# Substitutions in a minibinder against a Trm112 family protein

The binding site on this Trm112 family protein, from a Gammaproteobacteria bacterium, posed a mixed chemical problem: a binder had to cover hydrophobic loop residues, satisfy exposed backbone groups and accommodate nearby lysines and aspartates. Every judgment of binding here came from a prediction, as did every structure, and nothing was measured.

Target sequence: MDKKILKLLICPHSGEKLFLMNEDSLEEINHEIKAGKVKSLSGVIEEEGLQQILCNKSKTYFYPVKNGIPLLDKTKAINIRKEK

Starting binder, 94 residues: GKIRIEREGPYLVISKYDENDRPLGSLVFKGEFEKEIDKFDREQKTSPVSAEFADVLAEQLEKMGVPFTLEEEDGVRFIRVTDDSGNVVEFYEQ

A model of the two together, with the target as the first chain:
């Protein structure tokens, strides 16, 4: 996904700008996805790892990107385990 | 697949679904809308985008398989997207 599109896109939950997660964070999350530890807000989770993940600035909402296509659906936001 | 243009609060949403109504992708924008009388059959417009972003938006729409056109009206170029219900959104170049 071309990062320039992020200037046009908005987090549907918070109204904040969206950012791509870096590769190290993505690798950690993908490990957890494959281990079955990650769910979306709708409770449905992808069995395969994600190619990219978008997050808002406060890092409270996360959205999958597949084949360069983001899914900015409130119910499909990924519930990524946080210390809080 | 189906294309939907929706308003979600103050946001414009363009979504793509597969043949089983599973979401394939969506874009969410913050923009101004012209006044609407209501419902799907009204034209909706968003705030202008710079020419630099028109190409990026077009590339993203192409990647998603969302049909769009580059048009000109009164000397102003814009990207027009029409969903399966006839709702229209336009992204104007500045």
């Amino acid at each position: 996904m071309d990062k320039k599109i992020l200037k046009l896109l908005i987090c549907p939950h918070s109204g904040e700008k969206l950012f791509l997660m870096n590769e190290d964070s993505l690798e950690e999350i993908n490990h957890e996805i494959k281990a079955g530890k990650v769910k979306s807000l709708s409770g449905v989770i992808e069995e395969e790892g994600l190619q990219q993940i978008l997050c808002n600035k406060s890092k409270t909402y996360f959205y999958p990107v597949k084949n360069g296509i983001p899914l900015l659906d409130k119910t499909k936001a990924i519930n990524i385990r946080k210390e809080k | 697949g189906k294309i939907r243009i929706e308003r979600e609060g103050p946001y414009l949403v363009i979504s793509k679904y597969d043949e089983n109504d599973r979401p394939l992708g969506s874009l969410v924008f913050k923009g101004e809308f012209e006044k609407e009388i209501d419902k799907f059959d009204r034209e909706q417009k968003t705030s202008p985008v710079s020419a630099e972003f028109a190409d990026v938006l077009a590339e993203q729409l192409e990647k998603m398989g969302v049909p769009f056109t580059l048009e000109e009206e009164d000397g102003v170029r814009f990207i027009r997207v029409t969903d399966d219900s006839g709702n229209v959104v336009e992204f104007y170049e500045q």

In the starting model, the binder's third strand paired with the target backbone through S26 and V28, while L27 and F29 lay against a patch formed by target L8, L9 and P70. The binder's first helix covered target I5, L8 and I69. Each mutant was built on the baseline, the best design up to that point, and compared with it. All substitutions were in the binder.

## Y to E at position 11 and F to Y at position 29

This mutant was predicted to bind far more weakly. Binder Y11, on the second strand, had rested against target I10, P12 and G15, and F29 against target L8 and L9. No reliable complex emerged, but added polarity may have suited these nonpolar surfaces poorly.

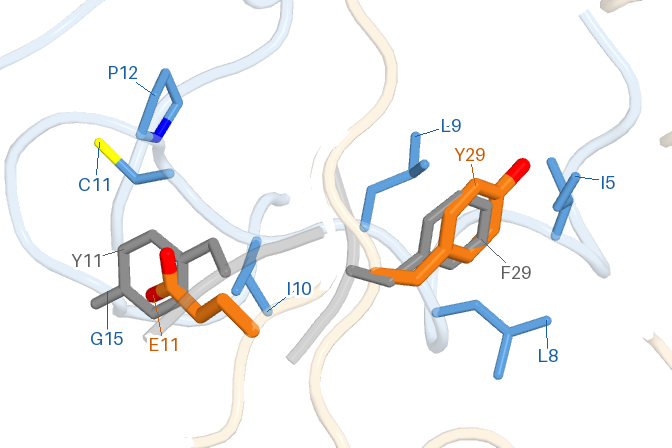
Y to E at position 11 and F to Y at position 29, with old side chains gray, new ones orange and target residues, including L8, L9 and I10, blue. In every panel, a dashed line is a polar contact in that particular model; only those that persist from model to model count as bonds in the text.

## Y to F at position 11 and L to I at position 27

The pair was computed to be strongly unfavorable. Binder L27 had touched target L9 and P70, but the mutant could not be placed with confidence. Either losing the tyrosine hydroxyl or branching closer to the backbone at position 27 might have been responsible.

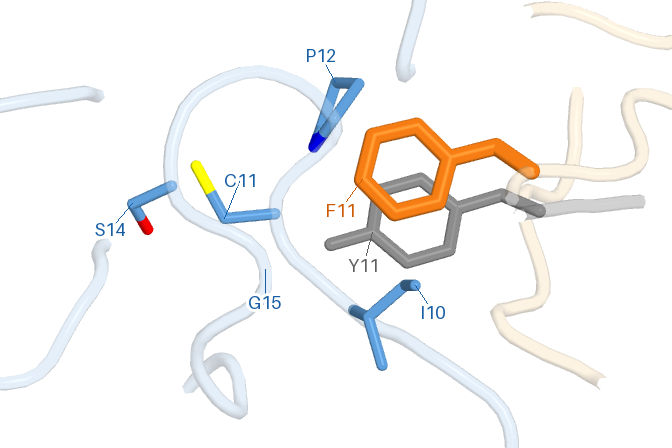
Y to F at position 11, near target I10, P12 and G15.

## Y to S at position 11 and L to E at position 27

Predicted binding was much weaker. The substitutions removed the ring beside target I10 and put a charge where leucine had met target L9. Lost hydrophobic contact was a plausible cause, although the new arrangement was uncertain.

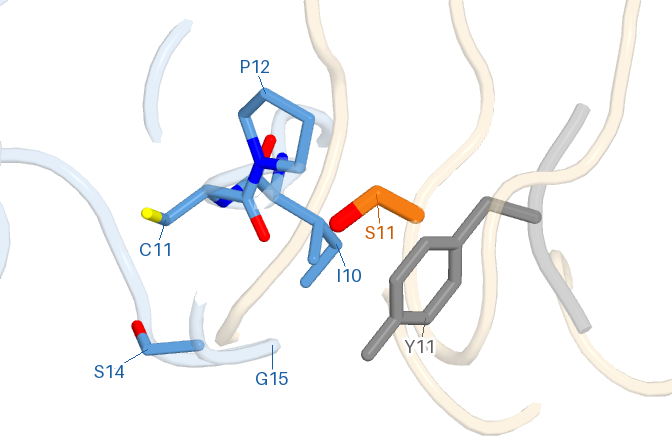
Y to S at position 11, overlaid on the baseline pose near target I10 and P12.

## E to R at position 8 and L to I at position 24

These substitutions were predicted to be tolerated, without gain. On the first strand, binder R8 lost the contact E8 had made with target K74, while I24 only grazed target I69 and L71. The lysine contact therefore seemed dispensable.

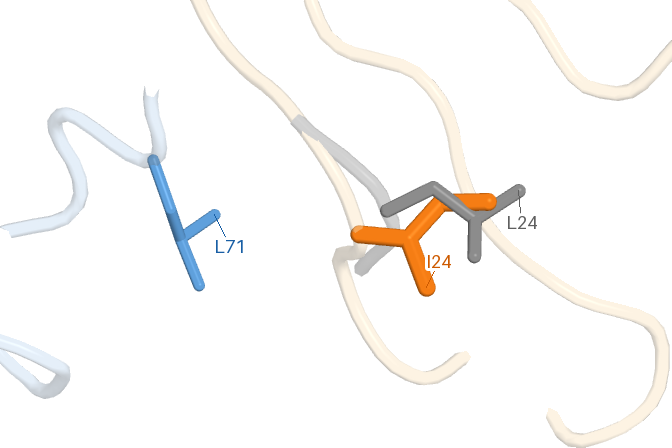
L to I at position 24, near target L71.

## E to D at position 8 and K to A at position 30

Computed binding was essentially unchanged. Binder D8 formed a salt bridge with target K74, and loop residue A30 still touched target I10, suggesting that the long lysine was unnecessary there. Binder F53 lost contact with target K7.

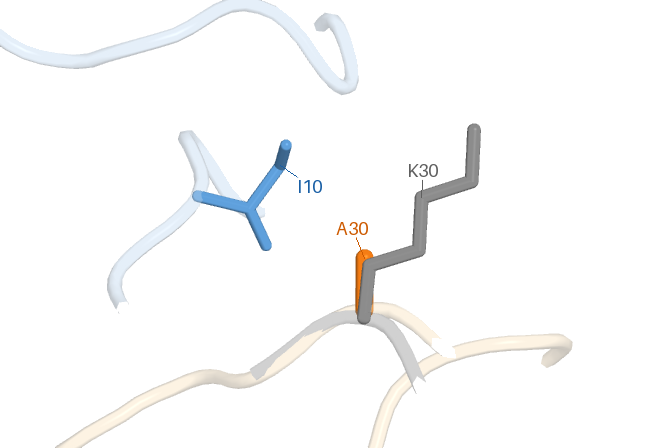
K to A at position 30, beside target I10.

## L to Q at position 24 and L to K at position 27

The mutant was predicted to bind more weakly. The binder sat differently: K27 formed a salt bridge with target D73 in place of leucine's contacts with target L9 and P70, and Q24 skimmed target I10 to P12. The ion pair apparently did not compensate for the lost packing.

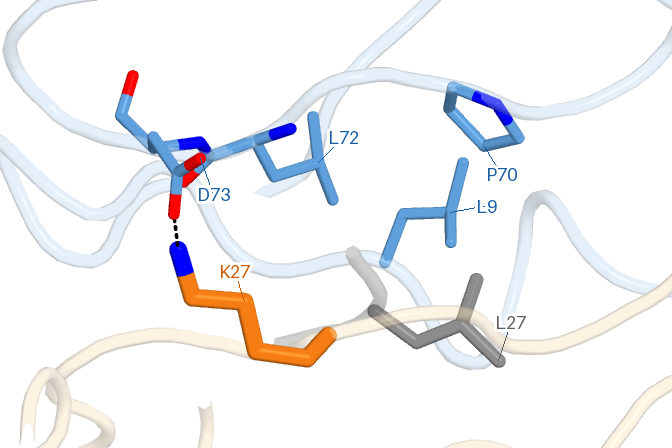
L to K at position 27, with target L9, P70 and D73.

## Y to I at position 11 and L to Y at position 27

This combination was computed to be unfavorable. Binder Y27 still met target L9 and P70, but I11 reached only target I10. Binder V49 also left target L8, and Q60 lost its hydrogen bond to target G68, so the altered shapes may have disturbed the wider fit.

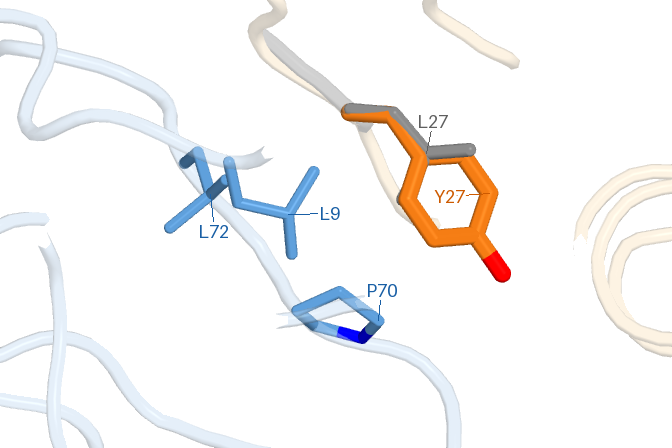
L to Y at position 27, with target L9, P70 and L72.

## Y to P at position 11 and G to N at position 25

The substitutions were predicted to be severely damaging. Binder P11 scarcely reached target I10. Binder N25 hydrogen-bonded to the backbone of target P70 and L72, while S26 lost its bonds to those residues. Either this exchange or proline, which lacks the amide hydrogen used in strand pairing, could have been costly.

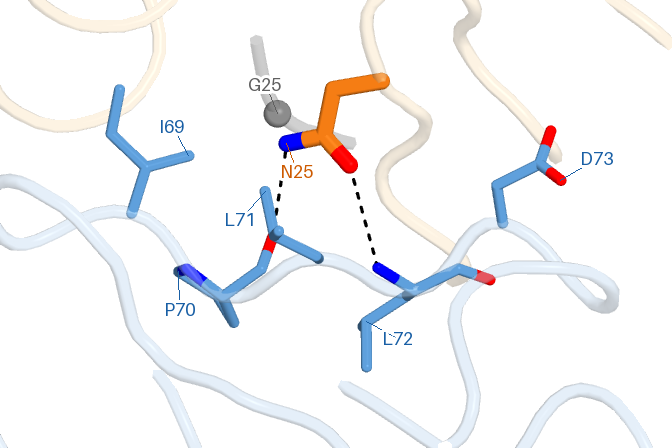
G to N at position 25, beside target P70, L71 and L72.

## S to Y at position 26 and L to M at position 57

Much weaker binding was predicted. Binder S26 had bonded to target P70 and L72, whereas helix residue L57 had only brushed target I5 and L8. Tyrosine may have crowded the paired backbones, though no dependable model was available to show it.

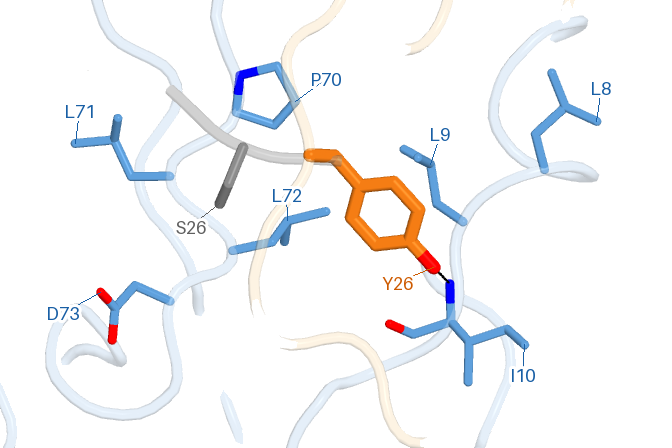
S to Y at position 26, near target L9, P70 and L72.

## S to V at position 26 and S to L at position 47

This mutant was predicted to bind more tightly and became the baseline. Binder V26 made backbone-to-backbone hydrogen bonds with both target P70 and L72, and added packing against L71 and L72. Valine is compact, nonpolar and favors strands, which probably suited this spot. Binder position 47, on the fourth strand, had no persistent target contact before or after, but its contribution was not separated.

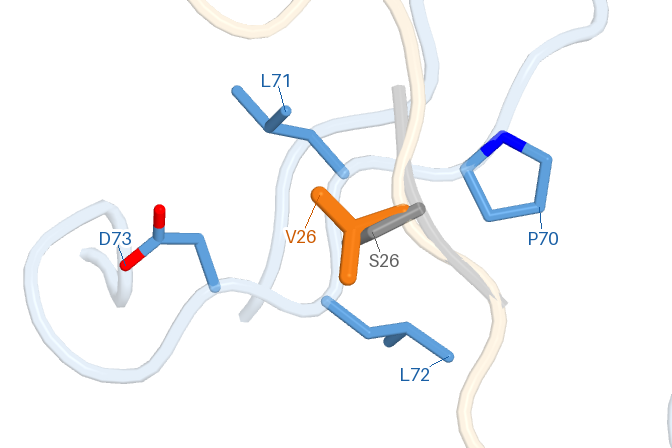
S to V at position 26, beside target P70, L71 and L72.

## L to V at position 24 and F to D at position 53

The pair was predicted to be advantageous and was carried forward with V26 and L47. Binder F53, in the helix, had lain against target K4, K7 and L8. Its replacement, D53, formed a salt bridge with K7 and still touched L8, so a carboxylate plausibly matched this lysine-rich edge better.

Binder V24 remained at the margin, near target I69 and L71. Elsewhere, binder K30 gained a backbone hydrogen bond with target L8, and Y11 lost contact with target P12. Neither substitution was tested alone.

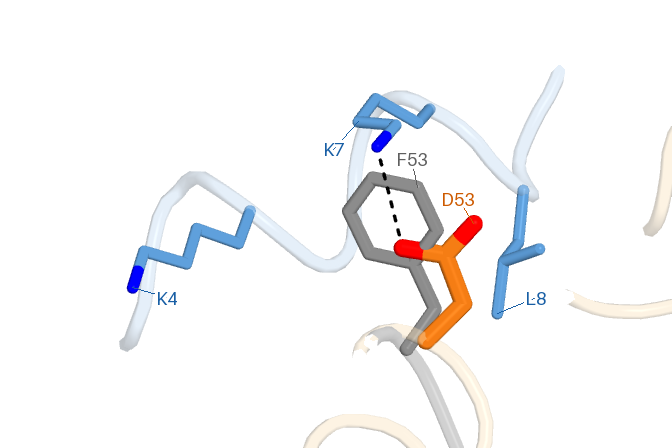
F to D at position 53, with target K4, K7 and L8.

## V to I at position 26 and F to Y at position 29

Predicted binding fell far below the new baseline, and the complex could not be modelled reliably. An extra carbon near target L71 and L72, or a hydroxyl against target L8 and L9, may have been hard to accommodate. Both mutants carrying binder Y29 had now fared very poorly.

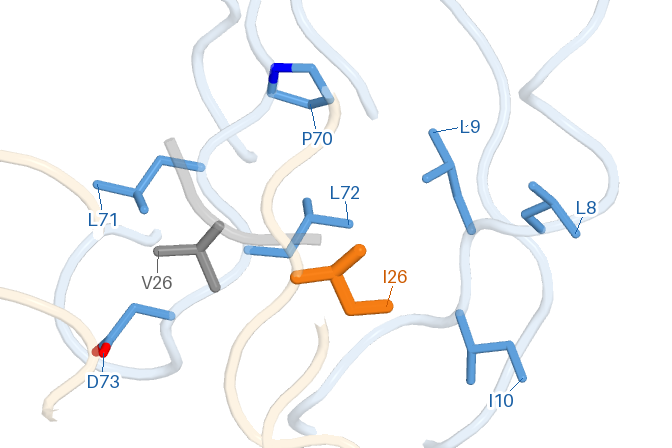
V to I at position 26, near target P70, L71 and L72.

## P to E at position 23 and G to L at position 31

These loop substitutions were computed to be neutral. Binder E23 kept proline's contact with target L71 and formed a salt bridge with K76, but approached the like-charged D73. Binder L31 made no lasting contact, and the bonds from E8 to target K74 and K30 to target L8 disappeared. Gains and losses may have cancelled.

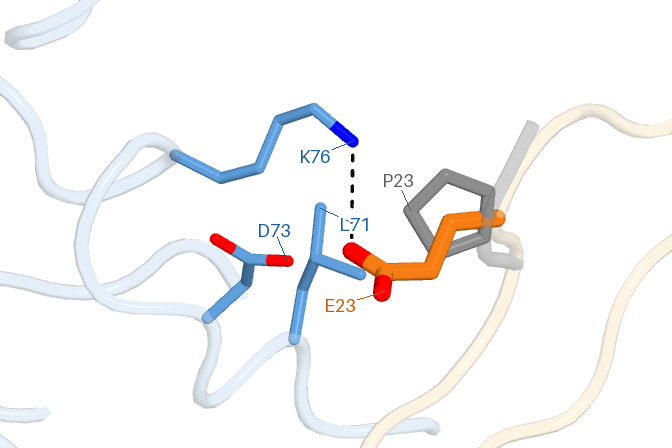
P to E at position 23, with target L71, D73 and K76.

## P to E at position 23 and Q to M at position 60

Little changed in predicted binding. Binder E23 again met both target K76 and D73. In the helix, M60 kept contact with target I5 and traded glutamine's hydrogen bond to target G68 for packing against I69 and P70, seemingly an even exchange.

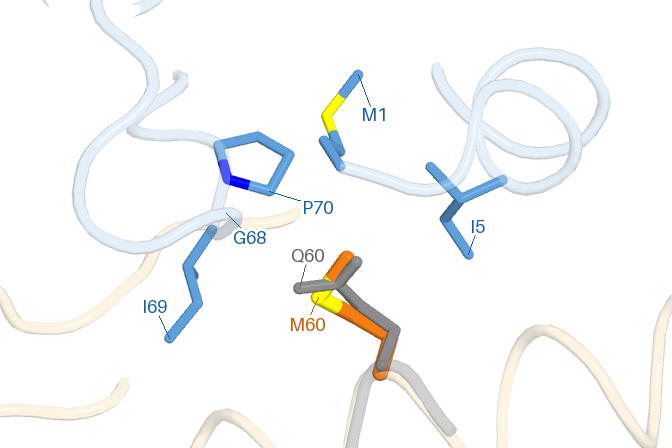
Q to M at position 60, near target I5, I69 and P70.

## Y to E at position 11 and K to G at position 30

The combination was predicted to be damaging. Binder E11 still touched target I10, while G30 lost the backbone bond to target L8 and most contact with I10. Neutral mutants had also lost that bond, so a charge beside I10 or glycine's flexibility seemed a likelier cause.

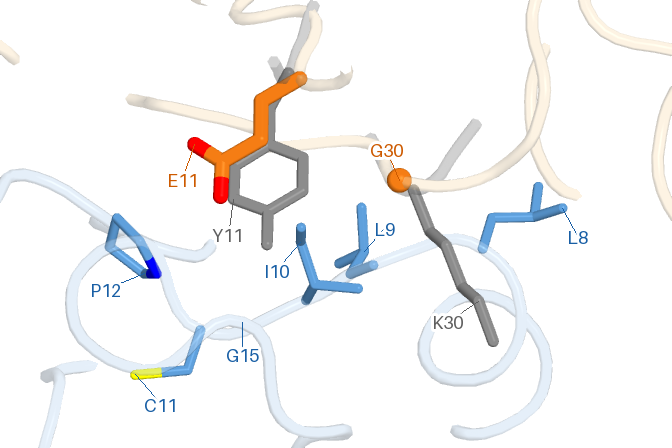
Y to E at position 11 and K to G at position 30, near target L8, I10 and P12.

## P to D at position 67 and T to N at position 82

Together these were predicted to be tolerated, with no improvement. Neither binder position, one in a loop and one on the sixth strand, engaged the target steadily before or after, consistent with the unchanged outcome.

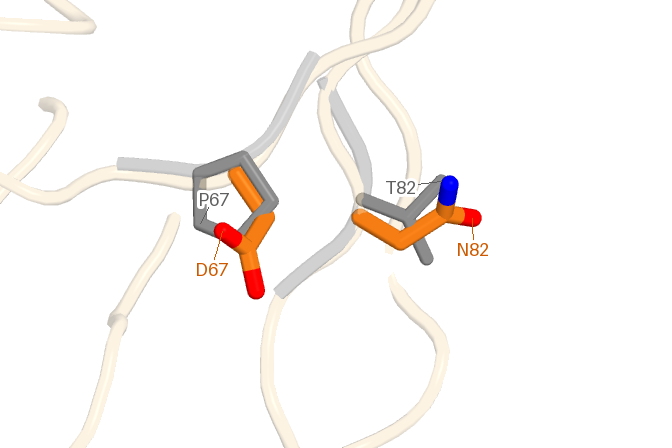
P to D at position 67 and T to N at position 82, with no target residue near enough to draw.

## Y to F at position 11 and L to Y at position 57

This mutant was computed to be highly unfavorable. Binder F11 covered target I10, P12 and G15, while Y57 met target L8 instead of leucine's partner, I5. The baseline's salt bridge from binder E52 to target K4 was among the contacts lost. The larger Y57 may have shifted the helix, but F11 had also appeared in an earlier large decline and could not be excluded.

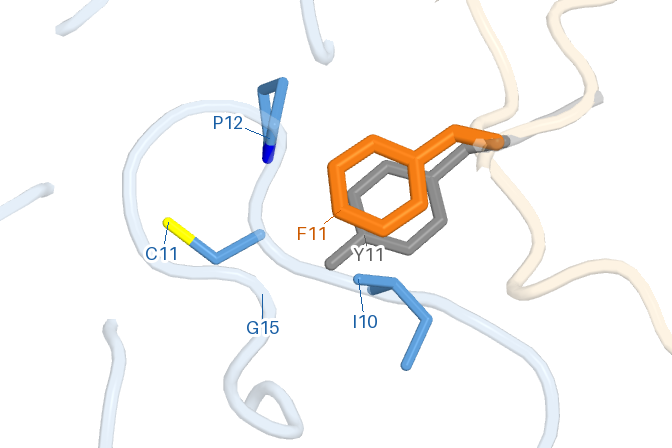
Y to F at position 11, beside target I10, P12 and G15.

## L to I at position 27 and K to F at position 63

The mutant was predicted to bind much more weakly. Binder L27 had contacted target L9 and P70, and helix residue K63 target G68 and I69. Without a trustworthy placement, contacts could not explain the result, although a second steep decline with I27 suggested that leucine's shape mattered.

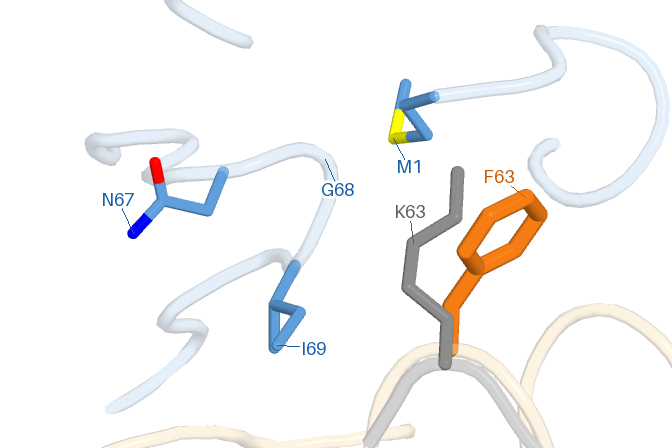
K to F at position 63, overlaid on the baseline pose near target G68 and I69.

## V to I at position 24 and G to L at position 25

Predicted binding was weaker. Binder I24 stayed peripheral, L25 packed against target I69, and the helix's salt bridges to target K4 and K7 rearranged. Since I24 had been tolerated earlier, adding a side chain at position 25, next to the paired backbones, was the likelier problem.

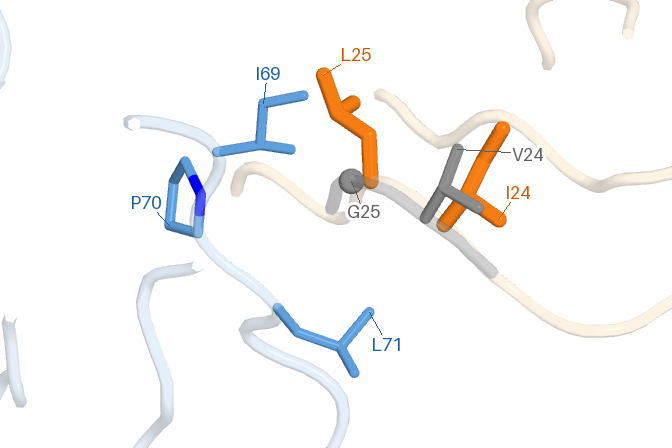
V to I at position 24 and G to L at position 25, near target I69, P70 and L71.

## The final design and what the target favored

The best design combined L to V at position 24, S to V at position 26, S to L at position 47 and F to D at position 53. It was predicted to bind far more tightly than the start, with a confidently modelled interface.

Final sequence: GKIRIEREGPYLVISKYDENDRPVGVLVFKGEFEKEIDKFDREQKTLPVSAEDADVLAEQLEKMGVPFTLEEEDGVRFIRVTDDSGNVVEFYEQ

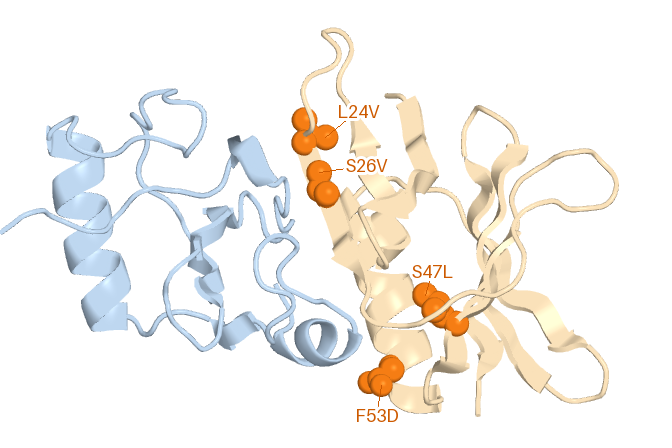
The final complex, with the target pale blue, the binder pale orange and side chains that differ from the start as orange spheres.

The predictions favored a binder whose residues 26, 28 and 30 paired with the target backbone, with nonpolar V26, L27, V28 and F29 covering the surface around target L8, L9, P70 and L72. In the helix, they favored hydrophobic V56, L57 and M64 against target I5 and I69, and acidic residues at positions 52 and 53 facing target K4 and K7. Binder positions 8, 23, 60, 67 and 82 accepted the replacements tried.

They also favored keeping binder Y11, G25, L27, F29 and L57, since every mutant that replaced one of these fared worse. The changes to avoid appeared to be a side chain at position 25, anything larger than valine at 26, charge or altered shape at 27, and a hydroxyl on the ring at 29. Because substitutions always came in pairs, each of these single-position preferences remained an inference.